How does a small protein grip a surface where exposed hydrophobic side chains lie among serines, lysines and open backbone groups? It has to cover the greasy parts without stranding polar groups away from water. That is the problem this site on Naegleria profilin poses for a 90-residue minibinder.

Target sequence: MSWTPFVDSQFVAPSNGLIQKGLIMGRDGTVWGVSDGWAVTAQEAKNLAGQVANPSSVPASGITLGGVKYMGLVADEENFQGFSSSKKQGVSGVVLKSAVIIGLFGEPHKNPNAYSFLKGVADSLVNAGTLQ

Starting binder: MSRRLRRALRRALREGTPGHVLVFNNREARDEAIDEVVRAFSRRYDTVTVGRWDEEDFELFNVIGKDDETGKFLIFHIIVGDPDIDTSNF

This is the structural model for those sequences.
């Protein structure tokens, strides 16, 4: 069963253009669902799961998703943020006990906008018992 | 060390939150700031590293102090670029 329809219906569509592509993956790096057209590879997701477990690697190495390297700006046990100035796009992630949810955003939106939206989605999923 | 750098660095160490940013328009001031942050972080953290990111319109340096036992870390960003650069994504 794929979470891709869920990503589209819960991350992307409700954001009114703020989140362009979404990704949800297990803490082990297994991709549960990803927006059509975002070429996130299994290796990229596995690397990101390792970075979630060692957040200082985010500012040290950056984040690579869909073949794009994002400058790692913010990371801790609960969230991470990256940005590509050349692409004018960023990635924002929320770390939960059961999964990681990630959104791709771009101009005119900024990392704080994307994080605030995704945190709201994550809180709703935890409150509904869908995630932990 | 400039007053601006000293205040920002003290705030970063007190609050322990990532995303602290200072912007410089010359390399000498940037290098002095990096050195000062490295020295301050070296007094507080087990591991201190400096990373460099080159972007079209700016250079970013991050000084990362990490407590090896707990895994907690602090990031201080130093940017060289136009003083009007938009830092809202940092």
């Amino acid at each position: 069963m794929s979470w891709t329809p869920f990503v589209d219906s819960q991350f992307v569509a409700p954001s009114n253009g703020l989140i362009q592509k979404g990704l949800i993956m297990g803490r082990d790096g297994t991709v549960w669902g990803v927006s059509d057209g975002w070429a996130v590879t299994a290796q990229e997701a596995k690397n990101l799961a390792g970075q979630v477990a060692n957040p200082s690697s985010v500012p040290a190495s950056g984040i690579t998703l869909g073949g794009v390297k994002y400058m790692g700006l913010v990371a801790d046990e609960e969230n991470f943020q990256g940005f590509s100035s050349s692409k004018k796009q960023g990635v924002s992630g929320v770390v939960l006990k059961s999964a990681v949810i990630i959104g791709l955003f771009g101009e005119p939106h900024k990392n704080p906008n994307a994080y605030s939206f995704l945190k709201g989605v994550a809180d709703s999923l935890v409150n509904a018992g869908t995630l932990q | 060390m400039s007053r601006r750098l000293r205040r920002a660095l003290r705030r970063a160490l007190r609050e322990g939150t990532p995303g602290h940013v200072l912007v410089f328009n010359n390399r000498e001031a940037r290098d002095e700031a990096i050195d000062e942050v490295v020295r301050a972080f070296s007094r507080r953290y087990d591991t201190v590293t400096v990373g460099r990111w080159d972007e079209e319109d700016f250079e970013l340096f991050n000084v990362i102090g990490k407590d090896d036992e707990t895994g907690k870390f602090l990031i201080f960003h130093i940017i060289v670029g136009d003083p009007d650069i938009d830092t809202s994504n940092f």

Every structure and effect described here is computed, not measured. Each variant is compared with the reference, the best design so far.

Binder loop residue F90 rests against target M71 and L73. Does F90I raise, lower or preserve binding?

Result: It preserves predicted binding, and the start remains the reference. Isoleucine keeps L73 but loses M71, which suggests that reaching both is unnecessary.

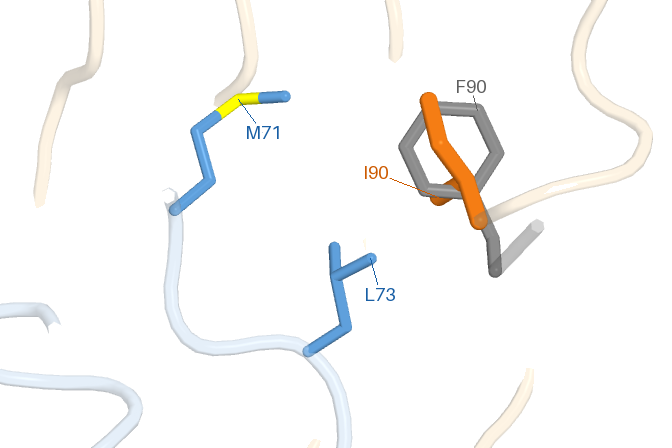
F90I beside target M71 and L73, with the old side chain gray, the new one orange and target residues blue. These views use one predicted model apiece and draw its polar contacts as dashes; the discussion ignores those that don't recur across predictions.

Binder loop residue N89 touches target F83 and K110 and hydrogen-bonds to N111. True or false: N89F binds less well than the reference?

Result: False; it is predicted to bind about as well, and is not kept. Phenylalanine meets target L73 and F83, while binder F90 loses M71. Nonpolar packing may offset the missing hydrogen bonds.

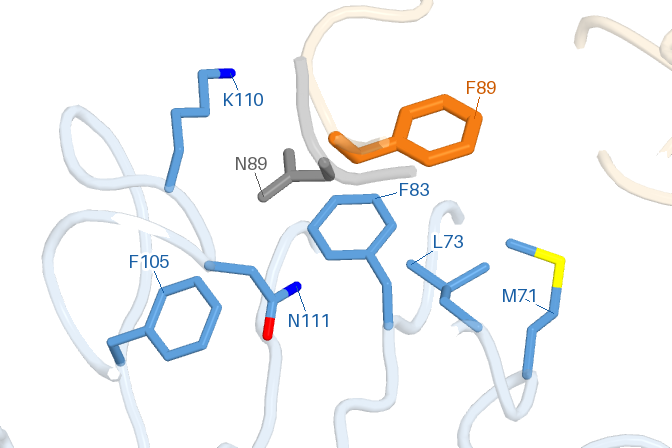
N89F with target L73, F83, K110 and N111.

W53, on the binder's second strand, lies across target S61, G62, K69 and M71. What is the verdict on W53L: tighter, looser or the same?

Result: Looser, by prediction, so W53 stays. The variant cannot be placed reliably on the target, but leucine plausibly covers less of this patch than a broad ring does.

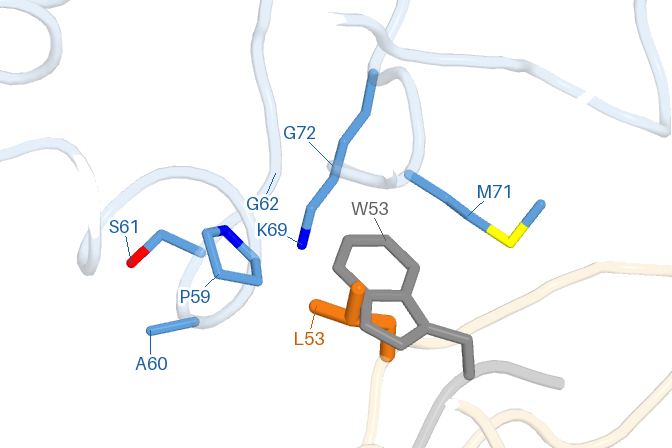
W53L with target S61, G62, K69 and M71.

F73, on the binder's fourth strand, contacts target P55, S56, P59 and A75. Is the F73I variant going to bind worse?

Result: No, it is predicted to bind better and becomes the reference. Isoleucine keeps all those neighbors except P59. The contacts do not explain the gain, though a beta-branched side chain may suit the strand.

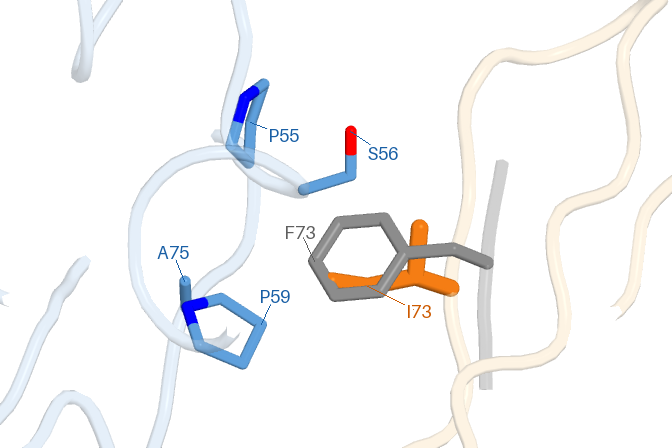
F73I with target P55, S56, P59 and A75.

On the same strand, binder I75 leans on target P59. Is I75V likely to hurt the interaction?

Result: No, it is expected to help, and the edit is carried forward. Valine still touches P59, binder L60 meets target M71, and binder N62 gains a hydrogen bond to the target's G72 backbone. Binder E55 trades a hydrogen bond with target S85 for packing, and binder S88 and N89 leave target K110. The smaller side chain may let the sheet settle differently.

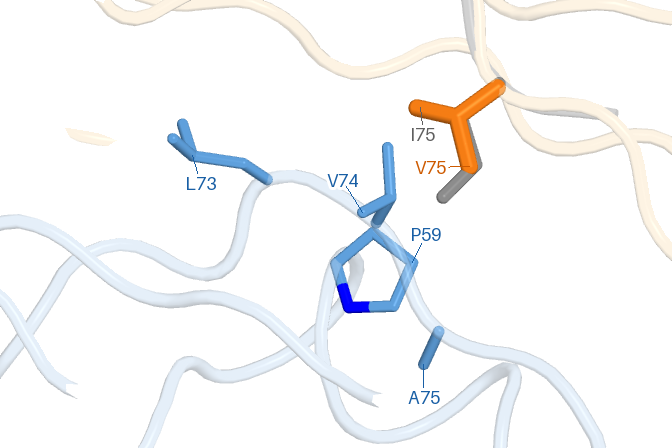
I75V with target P59, L73, V74 and A75.

Binder W53 now covers target S61, G62 and M71, while binder N89 touches target F83 and bonds to the N111 backbone. What does W53F/N89E do to the strength of the complex?

Result: It strengthens the modelled complex greatly, and both edits enter the reference. F53 keeps tryptophan's partners and adds target P59 and K69. E89 keeps F83 and exchanges the N111 bond for a salt bridge with target K110. Binder E55 also bonds to the target's S85 backbone. Ring fit and charge pairing could both contribute; this variant cannot separate them.

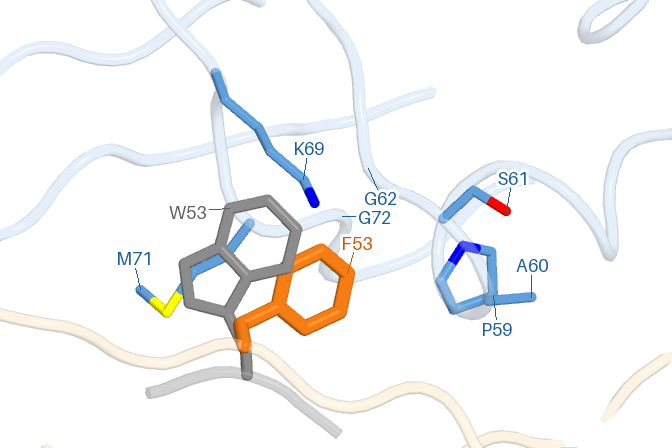
W53F with target P59, S61, G62, K69 and M71.

Binder F53 spans that patch, and binder loop residue E55 touches target M71 and S85, bonding to the latter's backbone. Does F53A/E55I raise, lower or preserve binding?

Result: It lowers predicted binding sharply, and the reference stands. No dependable arrangement of the complex emerges. Removing the ring, the carboxylate or both could be responsible.

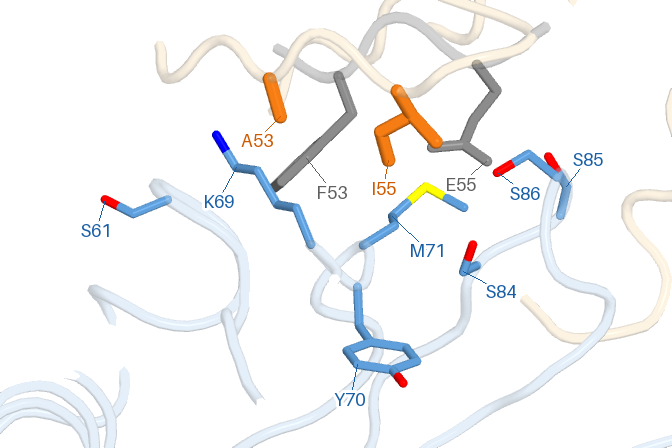
F53A/E55I with target S61, K69, M71 and S85.

Binder loop residue F58 sits against target M71 and S85. True or false: F58Q weakens binding?

Result: False; computed binding is about level, and F58 stays. Glutamine only grazes those residues, and binder F90 loses M71. Binder E55 shifts its hydrogen bonding from target S85 to S86, while binder D57 bonds to S85, perhaps compensating.

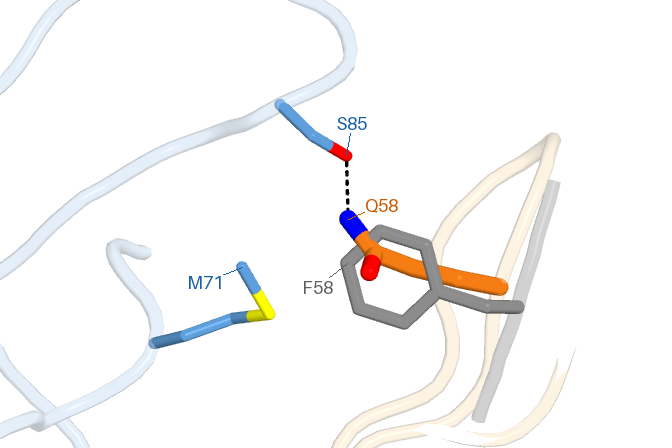
F58Q with target M71 and S85.

Binder E55 contacts target M71 and S85 and accepts a hydrogen bond there. With F53 left in place, is binding with E55I tighter, looser or the same?

Result: Much looser in the prediction, so E55 is retained. Isoleucine touches M71 but gives up S85 entirely. The target's serine-rich loop seems to need a polar partner.

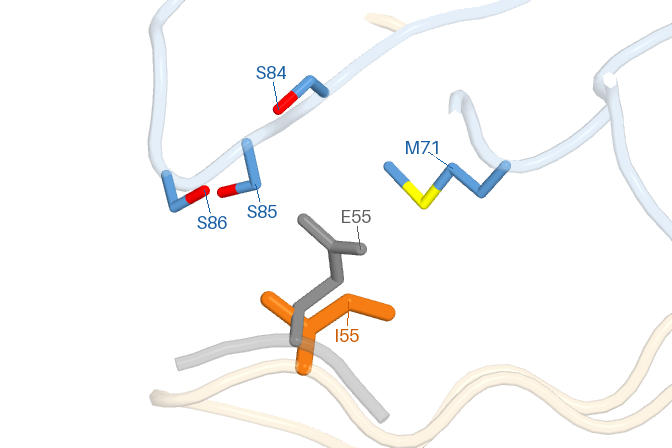
E55I with target M71, S84, S85 and S86.

Binder F53 reaches from target P59 to M71, whereas binder loop residue E56 just brushes target S86. Is the F53V/E56H variant going to bind worse?

Result: Yes, it is predicted to bind far worse, and neither edit is kept. Its position on the target is uncertain. Losing the well-packed ring is the likelier cause, although neither edit is tested alone.

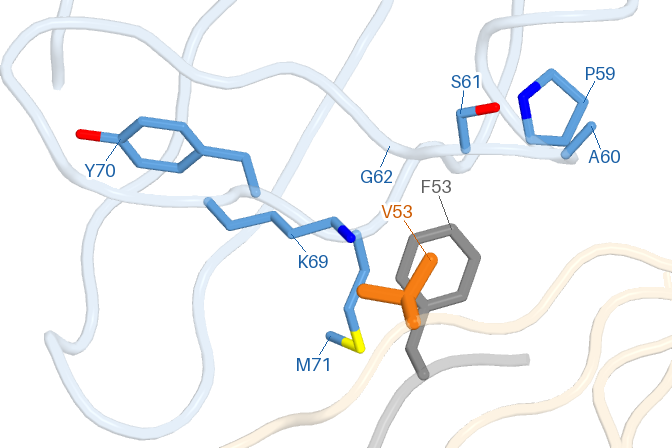
F53V with target P59, S61, G62, K69 and M71.

Binder E89 touches target F83 and pairs with the charge of K110. Is E89Q likely to hurt the interaction?

Result: No, the predicted interaction stays about the same, and the reference is unchanged. Glutamine lies against both residues without a salt bridge, so that charge pair appears dispensable.

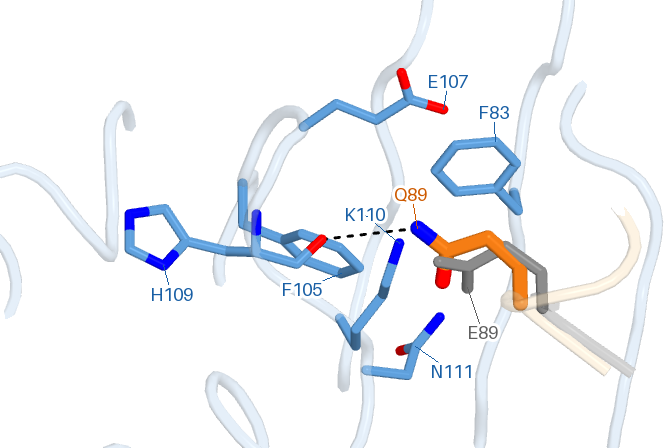
E89Q with target F83, K110 and N111.

The ring of binder F53 covers target P59, S61, G62, K69 and M71. What does F53N do to the strength of the complex?

Result: It weakens the modelled complex severely and is set aside. Asparagine touches S61 and hydrogen-bonds to target K69 and the backbone of P59 and A60, but binder N62 loses its bonds to target P59 and G72. The new polar contacts apparently cannot replace the ring's packing and those neighboring bonds.

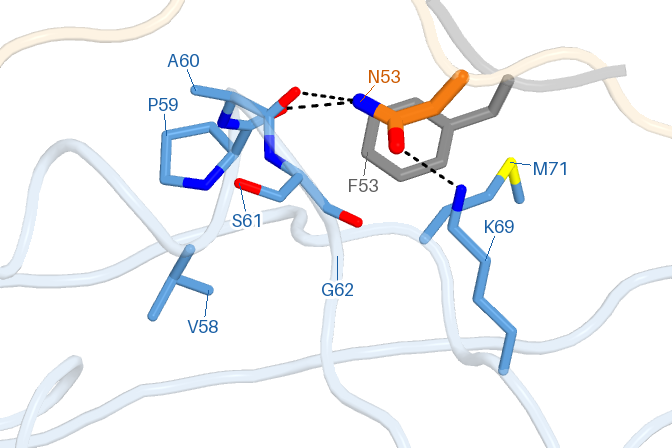
F53N with target P59, A60, S61 and K69.

H77, on the binder's fourth strand, rests on target L73. Does H77L raise, lower or preserve binding?

Result: It lowers predicted binding greatly, so H77 stays. Leucine scarcely reaches L73, and binder P18 loses target V74. Histidine's flat shape may matter more here than added hydrophobicity.

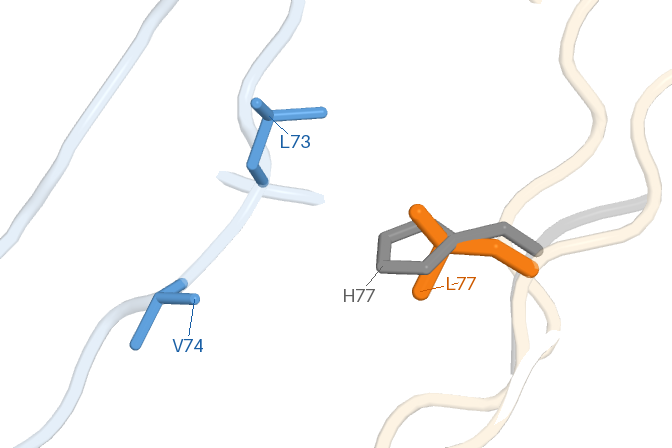
H77L with target L73 and V74.

Binder E56 makes only glancing contact with target S86. True or false: E56V binds less well than the reference?

Result: False; it is expected to bind about as well, and is not adopted. Valine merely skims target S85 and S86, consistent with a peripheral position.

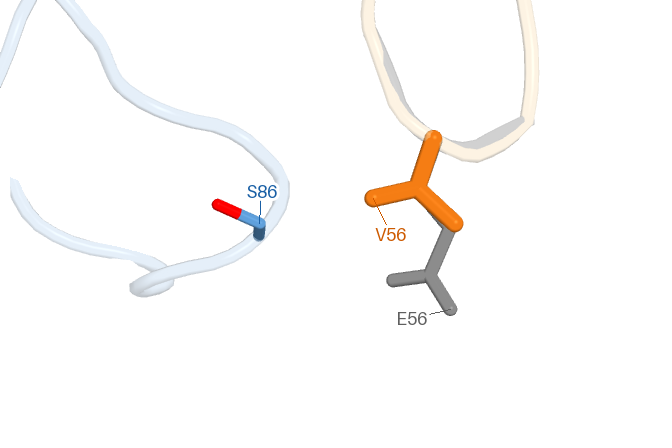
E56V with target S86.

Binder F58 touches target M71 and S85, and I64, on the binder's third strand, touches target P59 and A60. What is the verdict on F58L/I64V: tighter, looser or the same?

Result: About the same, as computed, and the reference holds. L58 keeps only M71, and V64 meets target S56 and P59. Binder E55 and D57 gain hydrogen bonds to target S86 and S85 respectively, which may balance the smaller side chains.

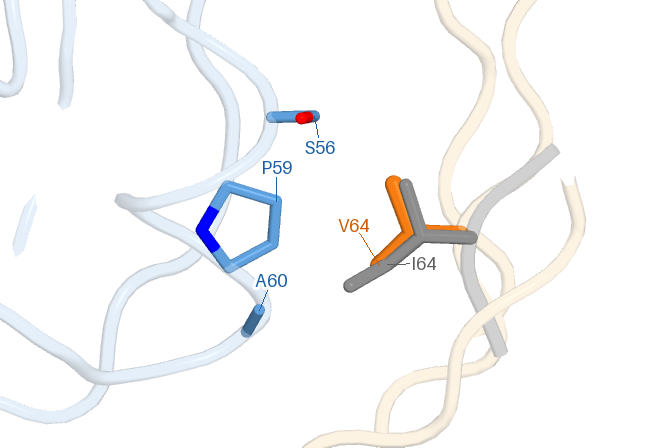
I64V with target S56, P59 and A60.

Binder F53 lies over the patch between target P59 and M71, and binder H77 contacts target L73. Is the F53H/H77L variant going to bind worse?

Result: Yes, far worse by prediction, and both edits are dropped. No trustworthy contacts can be assigned. H77L alone is very damaging, so the effect of histidine at position 53 remains unclear.

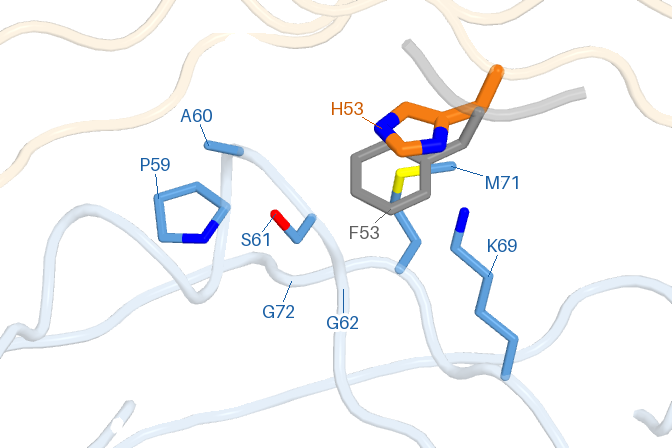
F53H with target P59, S61, G62, K69 and M71.

The best design overall carries W53F/F73I/I75V/N89E. Its interface is modelled with confidence, and it is predicted to bind far better than the start.

Final sequence: MSRRLRRALRRALREGTPGHVLVFNNREARDEAIDEVVRAFSRRYDTVTVGRFDEEDFELFNVIGKDDETGKILVFHIIVGDPDIDTSEF

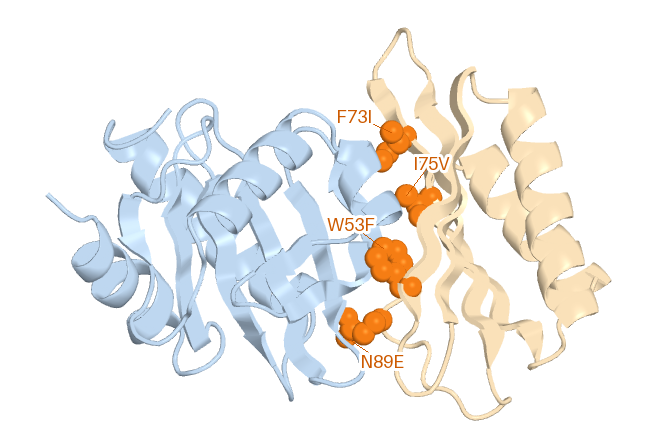
The whole final complex, with the target pale blue, the binder pale orange and side chains that differ from the start as orange spheres.

What does this target want from a binder? The predictions favor an aromatic ring at binder position 53, phenylalanine in the best design, over target P59, S61, G62, K69 and M71. They also favor glutamate at 55 to hydrogen-bond with the target's serine loop, and histidine at 77 against target L73. Compact beta-branched residues suit the fourth strand, with isoleucine at 73 and valine at 75. Binder N62 bonds to the target backbone in the best design, though no variant edits it.

Binder positions 56, 58, 64, 89 and 90 tolerate the replacements tried, and the salt bridge to target K110 looks optional. The predictions argue against aliphatic or small polar residues at 53, and against trading E55 or H77 for an aliphatic side chain simply because a hydrophobic target residue lies nearby.